# Reshaping a minibinder against a bacterial VOC domain-containing protein

The target is a bacterial VOC domain-containing protein.

Target sequence: MTSSRLALFALLVADHDDAIDFFTRALRFRLVEDTDQGGGKRWVVVAPPGGQGGALLLARAVTERQRAQVGEQFGGRVGLFLETDDFAAQHAHMLAHGVRFAEAPRHEAYGTVAVFEDLCGNRWDLIQRRLAGLRHAGGIAARCRHSCGVWRPARSGYWGHPSPPSRPPCADPTPAR

Starting binder: MRWRRRYRRRFSREQLDYIREVLAQAGPGAAELYEDLVKYADLSPEDIAELRRIMRELYGYSQ

In silico complex, binder last:
Amino acid sequence: MTSSRLALFALLVADHDDAIDFFTRALRFRLVEDTDQGGGKRWVVVAPPGGQGGALLLARAVTERQRAQVGEQFGGRVGLFLETDDFAAQHAHMLAHGVRFAEAPRHEAYGTVAVFEDLCGNRWDLIQRRLAGLRHAGGIAARCRHSCGVWRPARSGYWGHPSPPSRPPCADPTPAR
Amino acid sequence: MRWRRRYRRRFSREQLDYIREVLAQAGPGAAELYEDLVKYADLSPEDIAELRRIMRELYGYSQ
Repeated sequence: MTSSRLALFALLVADHDDAIDFFTRALRFRLVEDTDQGGGKRWVVVAPPGGQGGALLLARAVTERQRAQVGEQFGGRVGLFLETDDFAAQHAHMLAHGVRFAEAPRHEAYGTVAVFEDLCGNRWDLIQRRLAGLRHAGGIAARCRHSCGVWRPARSGYWGHPSPPSRPPCADPTPAR
Repeated sequence: MRWRRRYRRRFSREQLDYIREVLAQAGPGAAELYEDLVKYADLSPEDIAELRRIMRELYGYSQ
């Protein structure tokens, strides 16, 4: 029997290195591939730990149309679902790395779930299925219009310094805290 | 890889402000969330002390 699966999902990002840093450090994804294809093009693939399911192709937005879609690929709906076998550990790790959650974790009949935003603003479910339970993911995103947190770290101040800007802007936007 | 996981990470002020917001919004669930952060997030002793201070300020959480 021939089998097929969804192998890669393209996610538009503003910058490859920022996205790699977010997915690998904040979400514990693996960097599967990062190949220079010349001409400023890179083939960048990240995937959740454990080797289950498909992977993300991190596609840098280069046209105006593509840049307008960064963070808007799913029309404001939850468009991606990260399933974990340990919600408490994954959630705490993500919070400690500044991942924005739209809600506190909810314990539903199908499992534990919370909506979060990636670095671009796309909405995801983080979900751990209940043992032997049915999956009913996706219905919660429509009920929450406010986020309980903010994804805001300066690239250099939160994730370390993979590529800090070398020239400050005319006005320094650094938060006074 | 340029960045390695740090064993003695320090929160920036921006991160602390965010974590305070999350803990404040958690209401009755904040103690469990605080415990999850301490248990799972590989925080430095200094960061744990800051979280404890935040919990005390928000909820009167004892040390």

Every structure and every effect on binding described here comes from computation, not experiment.

## Variant 1

Ala41Glu, in the loop after the binder's second helix, is expected to reduce affinity sharply. The original alanine just brushes target Ala92 and Ala96, and with glutamate the model cannot place the binder reliably. A longer, charged side chain probably sits badly against these small, nonpolar residues. The starting design remains the running best.

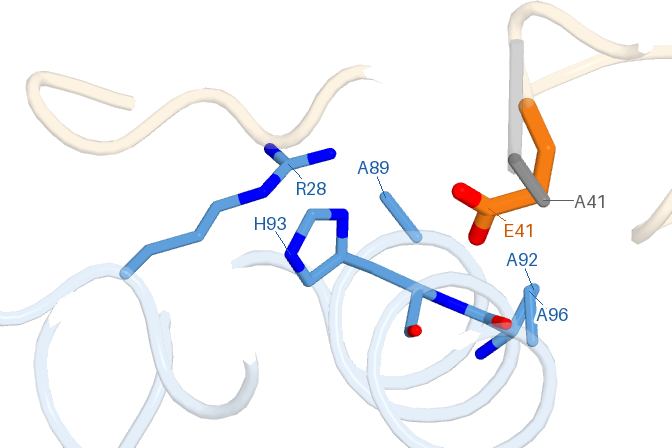
Ala41Glu, laid onto the earlier pose near target Ala92, His93 and Ala96, with the old side chain gray, the new one orange and target residues blue. These views use one predicted model apiece and draw its polar contacts as dashes; the text goes by what most predictions agree on, which may be fewer bonds.

## Variant 2

Ser12Gln + Asp17Thr + Ile19Val is expected to reduce affinity and is not kept. Binder Ser12 and Asp17 have no lasting contact with the target, whereas Ile19, in the first helix, rests against target Leu95. Valine is a carbon shorter and might loosen that hydrophobic contact, but the variant's placement is uncertain and the swaps cannot be separated.

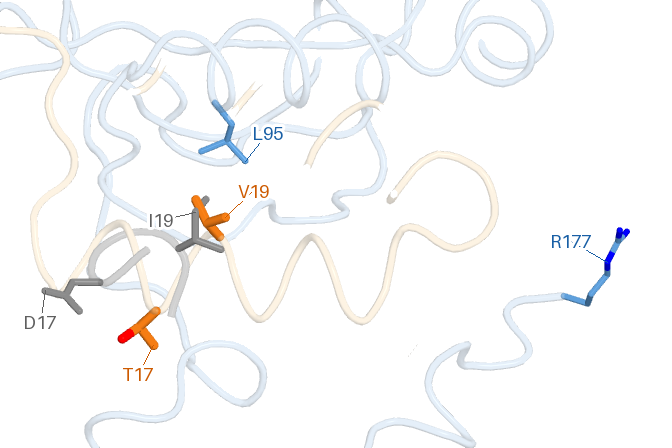
Ile19Val and Asp17Thr, with target Leu95 and Arg177.

## Variant 3

With Val22Leu + Leu37Arg + Leu43Phe, a large reduction in affinity is expected, and the swaps are dropped. Binder Val22 lies against target Leu95, Leu37 covers target Ala92, and Leu43 grazes target Ala96. No dependable complex emerges afterward. Each swap adds bulk near a nonpolar surface, and arginine brings a charge too, so any of them could be responsible.

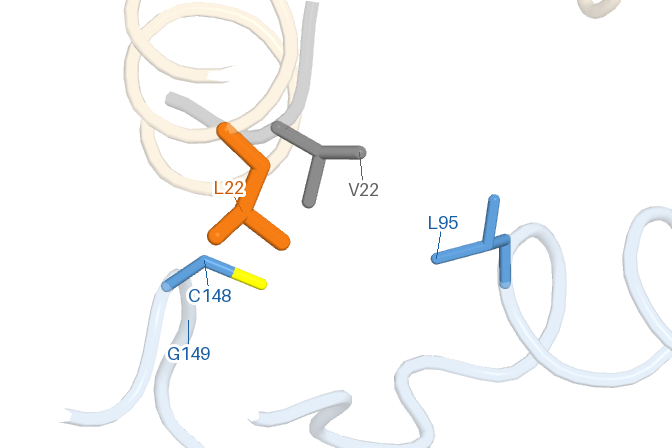
Val22Leu, laid onto the earlier pose, with target Leu95, Cys148 and Gly149.

## Variant 4

Glu21Arg + Leu33Ile is expected to enhance affinity greatly, and this variant becomes the running best. Binder position 21, in the first helix, makes no consistent target contact as either residue. In the second helix, Leu33 leans on target Leu95, while its replacement meets target His91 and Pro105. The binder shifts, its Glu32 gains a hydrogen bond to target His107, and its Asp36 comes to rest on target Ala88.

Isoleucine branches closer to the backbone than leucine, which may suit the histidine and proline rings and help seat the helix along more of the target. The charge reversal at 21 could also contribute, so the gain belongs to the pair.

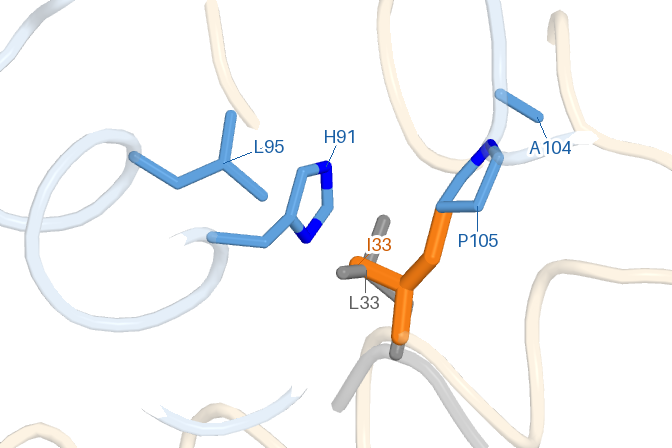
Leu33Ile, with target His91, Leu95, Ala104 and Pro105.

## Variant 5

Gln15Ile + Val38Ile is expected to reduce affinity substantially. In the running best, Gln15 on the binder's first helix only skims target Ala96, and Val38 on the second has no regular partner in the target. The variant cannot be positioned with confidence, and those sparse contacts do not explain why. Neither swap is retained.

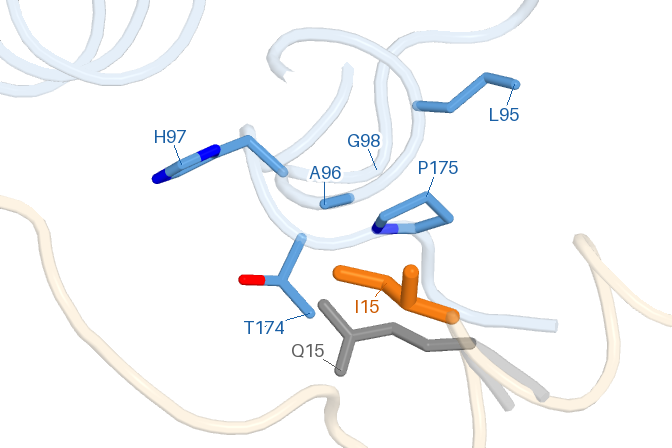
Gln15Ile, laid onto the earlier pose, with target Leu95, Ala96, His97 and Gly98.

## Variant 6

For Gln15Ile + Ala31Val + Arg52Lys, the expectation is again much reduced affinity, so the running best stands. Binder Ala31 and Arg52, in the second and third helices, do not steadily engage the target, leaving only Gln15's light touch on target Ala96. The binding arrangement becomes uncertain. Ile15 is shared with the previous variant, but it has company in both and cannot be singled out.

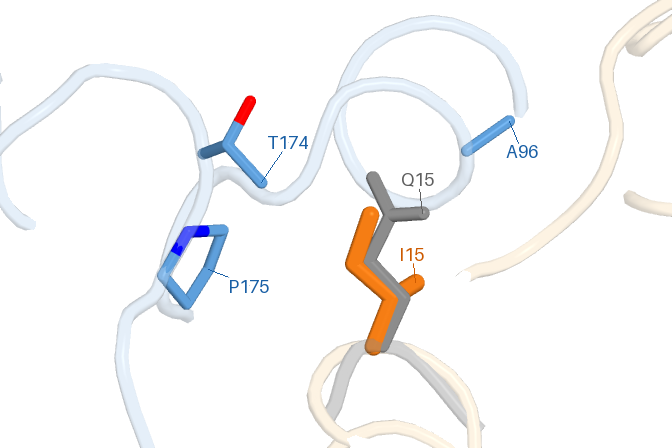
Gln15Ile, laid onto the earlier pose, with target Ala96, Thr174 and Pro175.

## Variant 7

Ser44Thr alone is expected to reduce affinity severely and is set aside. The serine lies in the loop before the binder's third helix, with no persistent target contact, yet adding a methyl group leaves the model unsure where the binder goes. The contacts offer no explanation, though the predicted complex may simply be fragile at this stage.

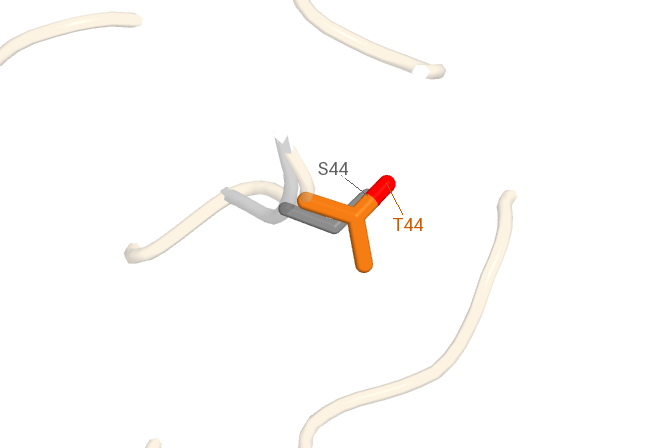
Ser44Thr, laid onto the earlier pose, with no target residue near enough to draw.

## Variant 8

Gln25His + Asp36Leu is expected to reduce affinity by a wide margin and is not adopted. Binder Gln25, in the first helix, makes glancing contact with target Tyr158, and Asp36 sits against target Ala88. Leucine might seem a natural neighbor for alanine, but no trustworthy structure results, so it is unclear whether its bulk or the new histidine is the obstacle.

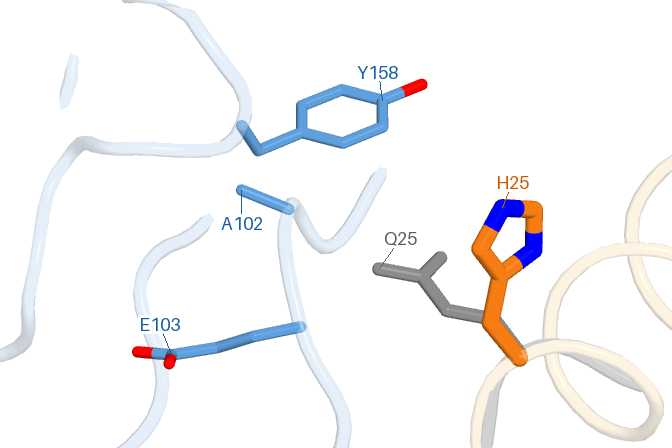
Gln25His, laid onto the earlier pose, with target Ala102, Glu103 and Tyr158.

## Variant 9

From Arg5Asp + Glu14Asp + Ile33His, a steep reduction in affinity is expected, leaving the running best unchanged. Binder Arg5 only grazes target Arg25, and Glu14 holds no steady contact, but Ile33 fits against target His91 and Pro105. The variant has no well-defined docking position. Trading a branched hydrocarbon for a flat, polar ring is a plausible cause, although the other swaps may share the blame.

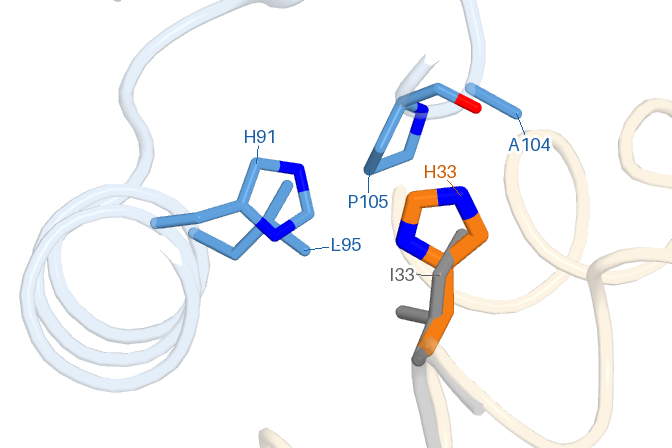
Ile33His, laid onto the earlier pose, with target His91, Leu95, Ala104 and Pro105.

## Variant 10

Arg21Lys + Ala26Ile + Leu43Phe is expected to reduce affinity heavily and is discarded. Binder Arg21 has no fixed target partner here, while Ala26 and Leu43 lightly touch target Ala104 and Ala96, respectively. Larger side chains might crowd those margins, but the new complex is too uncertain to show it. Phe43 also appears in variant 3, again with other swaps.

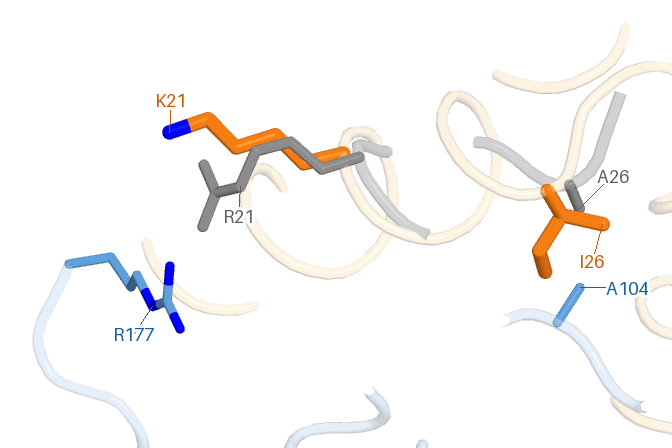
Ala26Ile and Arg21Lys, laid onto the earlier pose, with target Ala104 and Arg177.

## Variant 11

The combination Phe11Leu + Arg21His + Ile33Asp is expected to reduce affinity markedly, and none of it carries forward. Beforehand, Phe11 in the loop preceding the binder's first helix covers target Ala96, Arg21 is unengaged, and Ile33 meets target His91 and Pro105. Afterward the binder has no convincing placement. Aspartate puts a charge where a hydrophobic side chain was nestled, so this result, like variant 9, hints that position 33 should stay nonpolar.

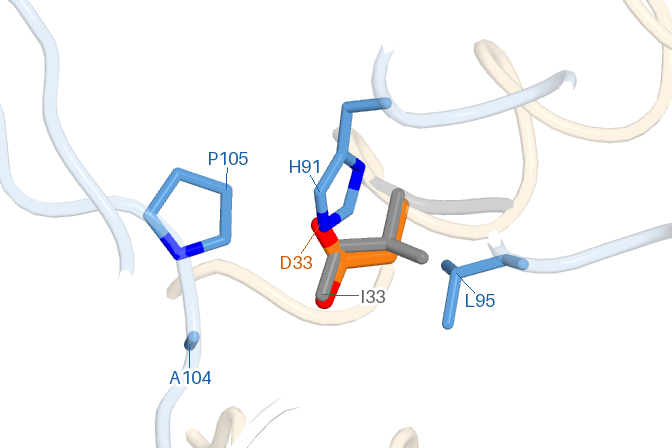
Ile33Asp, laid onto the earlier pose, with target His91, Leu95, Ala104 and Pro105.

## Variant 12

Phe11Leu + Gln15Ile + Ser62Asp is expected to enhance affinity, giving a new running best. The binder repositions, and its Leu11 keeps the contact that phenylalanine made with target Ala96. Where Gln15 only skimmed that alanine, Ile15 lies against target Ala96, His97 and Gly98. Binder position 62, near the C-terminus, has no stable contact before or after.

Aliphatic side chains plausibly make a good cover for the end of this target helix, where alanine and glycine leave a low surface. Yet Ile15 features in variants 5 and 6, and Leu11 in variant 11, all predicted losses. Their value may depend on the accompanying swaps, and none earns the credit alone.

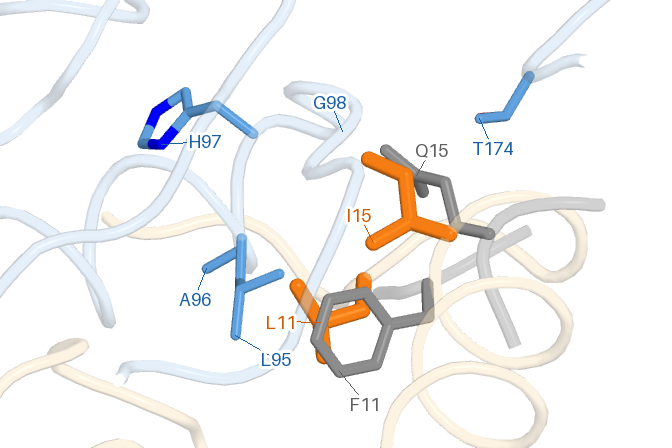
Gln15Ile and Phe11Leu, with target Leu95, Ala96, His97 and Gly98.

## Variant 13

Tyr18Asn, in the binder's first helix, is expected to enhance affinity and joins the running best. The tyrosine lies across target Leu95, Val99 and Arg100 and hydrogen-bonds to the backbone of Val99 and Phe101. Asparagine keeps only the bond to Val99. The binder moves, however, so that its Ile19 settles on target Leu95 and its Arg21 bonds to the backbone of target Phe101.

The likely explanation is that a short amide can still reach the exposed loop backbone while making room for its neighbors to take over the ring's other roles. A side chain with many contacts is not necessarily the best fit.

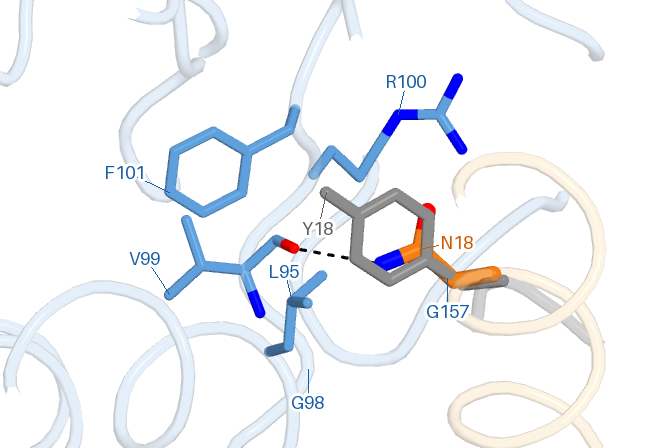
Tyr18Asn, with the old binder laid onto the new pose, beside target Leu95, Val99, Arg100 and Phe101.

## Variant 14

Leu37Glu is expected to reduce affinity drastically, so leucine stays. From the binder's second helix, Leu37 covers target Ala92 and Leu95. Glutamate still touches Ala92, forms a salt bridge with target Arg28, and both contacts and hydrogen-bonds to target His93.

The binder shifts as well. Its Ile33 picks up target Ala88 and Ala92, and its Asn18 trades the backbone bond to target Val99 for one to Phe101, while its Leu11 and Ile15 both leave target Ala96. The new polar interactions apparently cannot repay the hydrophobic coverage lost at Leu95 and Ala96.

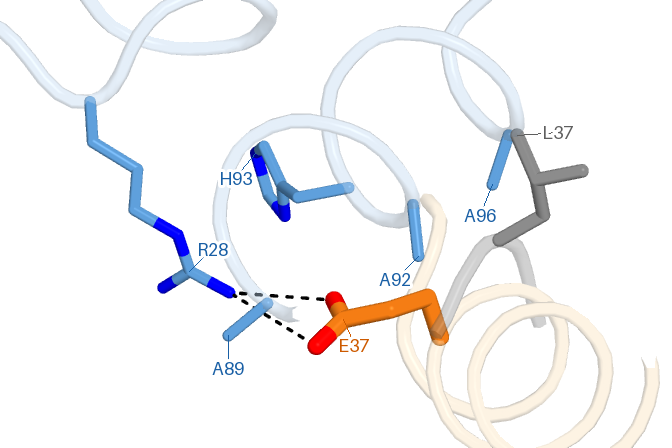
Leu37Glu, with the old binder laid onto the new pose, beside target Arg28, Ala92 and His93.

## Variant 15

Arg5Pro + Asp36Ala is expected to leave affinity about the same, and the running best holds. Neither arginine nor proline at binder position 5 maintains a target contact. Alanine at 36 rests on target Ala88 as aspartate does, suggesting that this contact needs only the base of the side chain.

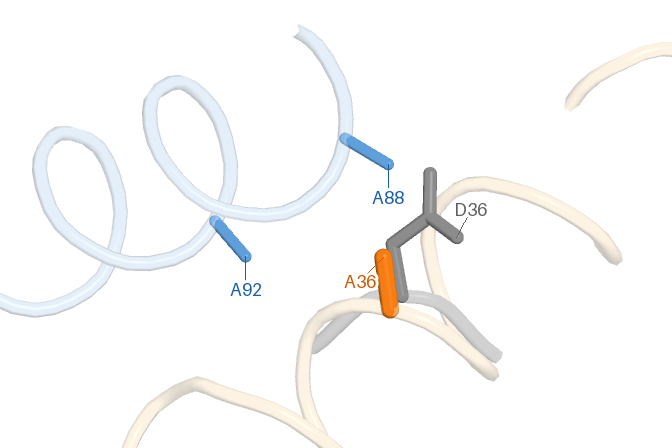
Asp36Ala, with target Ala88 and Ala92.

## Variant 16

On its own, Asp36Ala brings no appreciable change in expected affinity and is not taken up. The contact with target Ala88 again survives. With the swap isolated, the binder's carboxylate looks dispensable, which makes sense opposite a methyl group that cannot pair with it.

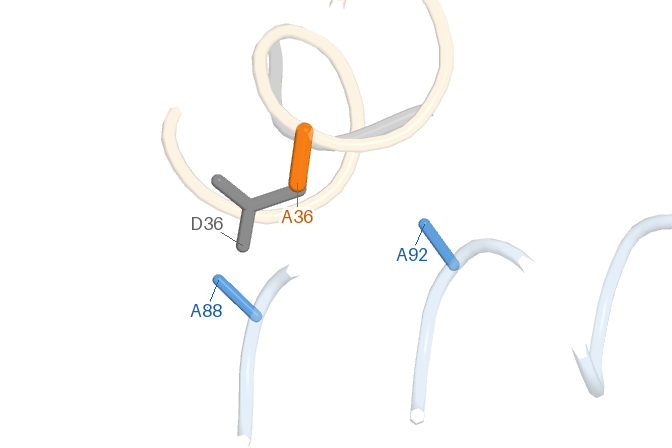
Asp36Ala, shown beside target Ala88 and Ala92.

## Variant 17

Ala41Gly is expected to have little effect on affinity, and alanine is retained. In the running best, binder Ala41 sits against target Ala92. Glycine merely brushes target Ala96, and binder Ile15 loses its hold on that residue, at no evident cost. Together with the glutamate result in the starting design, this suggests that position 41 suits a small, uncharged residue.

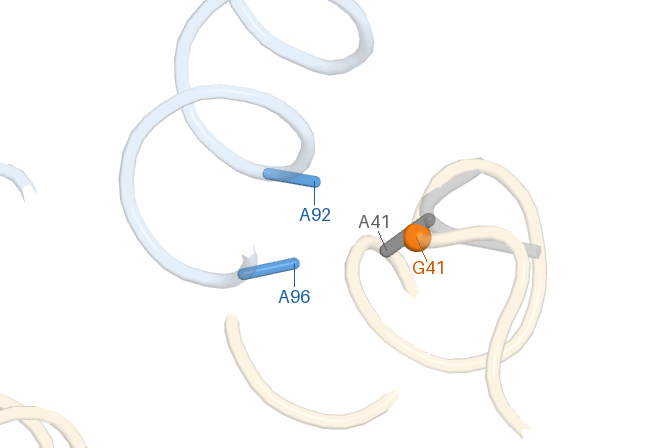
Ala41Gly, with target Ala92 and Ala96.

## Variant 18

With Arg10Gly + Ser44Thr, expected affinity is essentially unchanged, as is the running best. Both positions lie in binder loops and form no enduring target contacts in either version. Ser44Thr carries a large predicted penalty in variant 7, so its effect seems to depend on the rest of the binder, for reasons the contacts do not reveal.

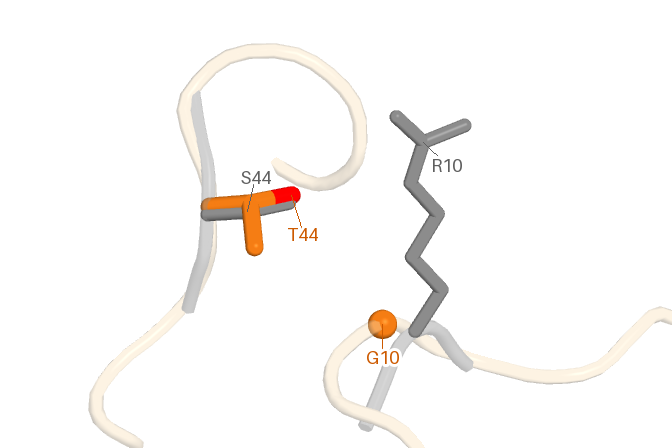
Arg10Gly and Ser44Thr, with no target residue close enough to show.

## Variant 19

Arg5Pro + Arg8Pro + Asp36Ala is expected neither to enhance nor to reduce affinity noticeably, and is not kept. The binder shifts somewhat, but its Ala36 still meets target Ala88. Positions 5 and 8 lack steady contacts as arginine or proline, so these N-terminal side chains probably contribute little.

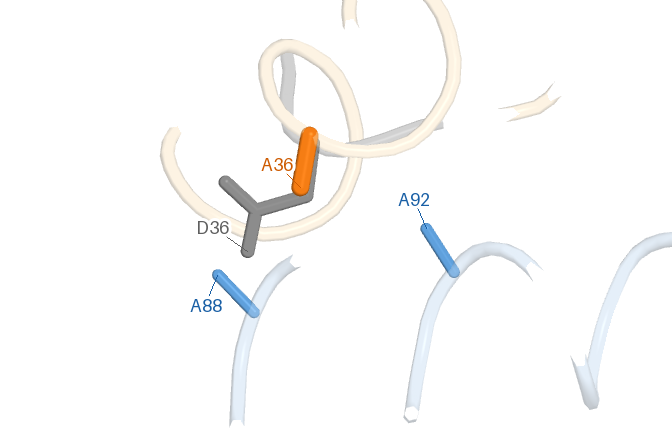
Asp36Ala, next to target Ala88 and Ala92.

## What this target wants from a binder

The best design overall is variant 13, which carries Phe11Leu + Gln15Ile + Tyr18Asn + Glu21Arg + Leu33Ile + Ser62Asp. Its interface is modelled with confidence, and it is expected to bind far more tightly than the starting design.

Final binder: MRWRRRYRRRLSREILDNIRRVLAQAGPGAAEIYEDLVKYADLSPEDIAELRRIMRELYGYDQ

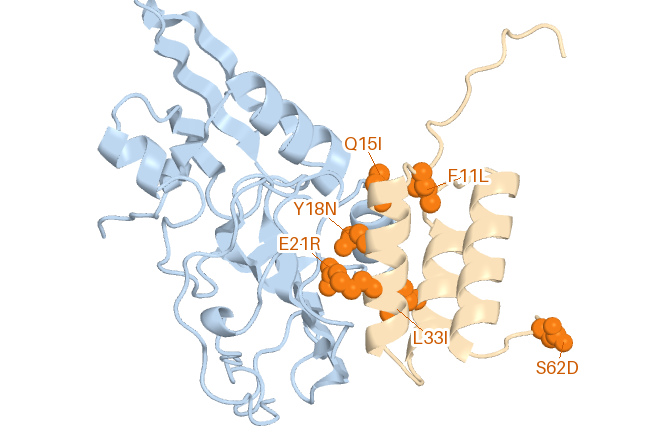
The whole final complex, with the target pale blue, the binder pale orange and side chains that differ from the start as orange spheres.

The predictions favor hydrophobic coverage of the target helix from Ala88 to His97. Binder Leu11 and Ile15 cover target Ala96, Ile19 and Leu37 meet target Leu95, and Leu37 and Ala41 rest on target Ala92. Binder Tyr40, never varied, spans target Ala88 and Ala89, while Ile33 fits against target His91 and Pro105.

Alongside that patch, they favor polar groups that reach the target's loop backbone: a compact Asn18 for target Val99, and Arg21 for target Phe101, despite the like charge of target Arg100 nearby. Binder Glu32 adds a hydrogen bond to target His107. Position 36 accepts aspartate or alanine, and position 41 alanine or glycine.

The predictions argue against glutamate at binder positions 37 and 41, even where it gains a salt bridge, as at 37. More tentatively, because those swaps come only in combinations, they disfavor polar residues at 33 and extra bulk at 22, 26, 36 and 43.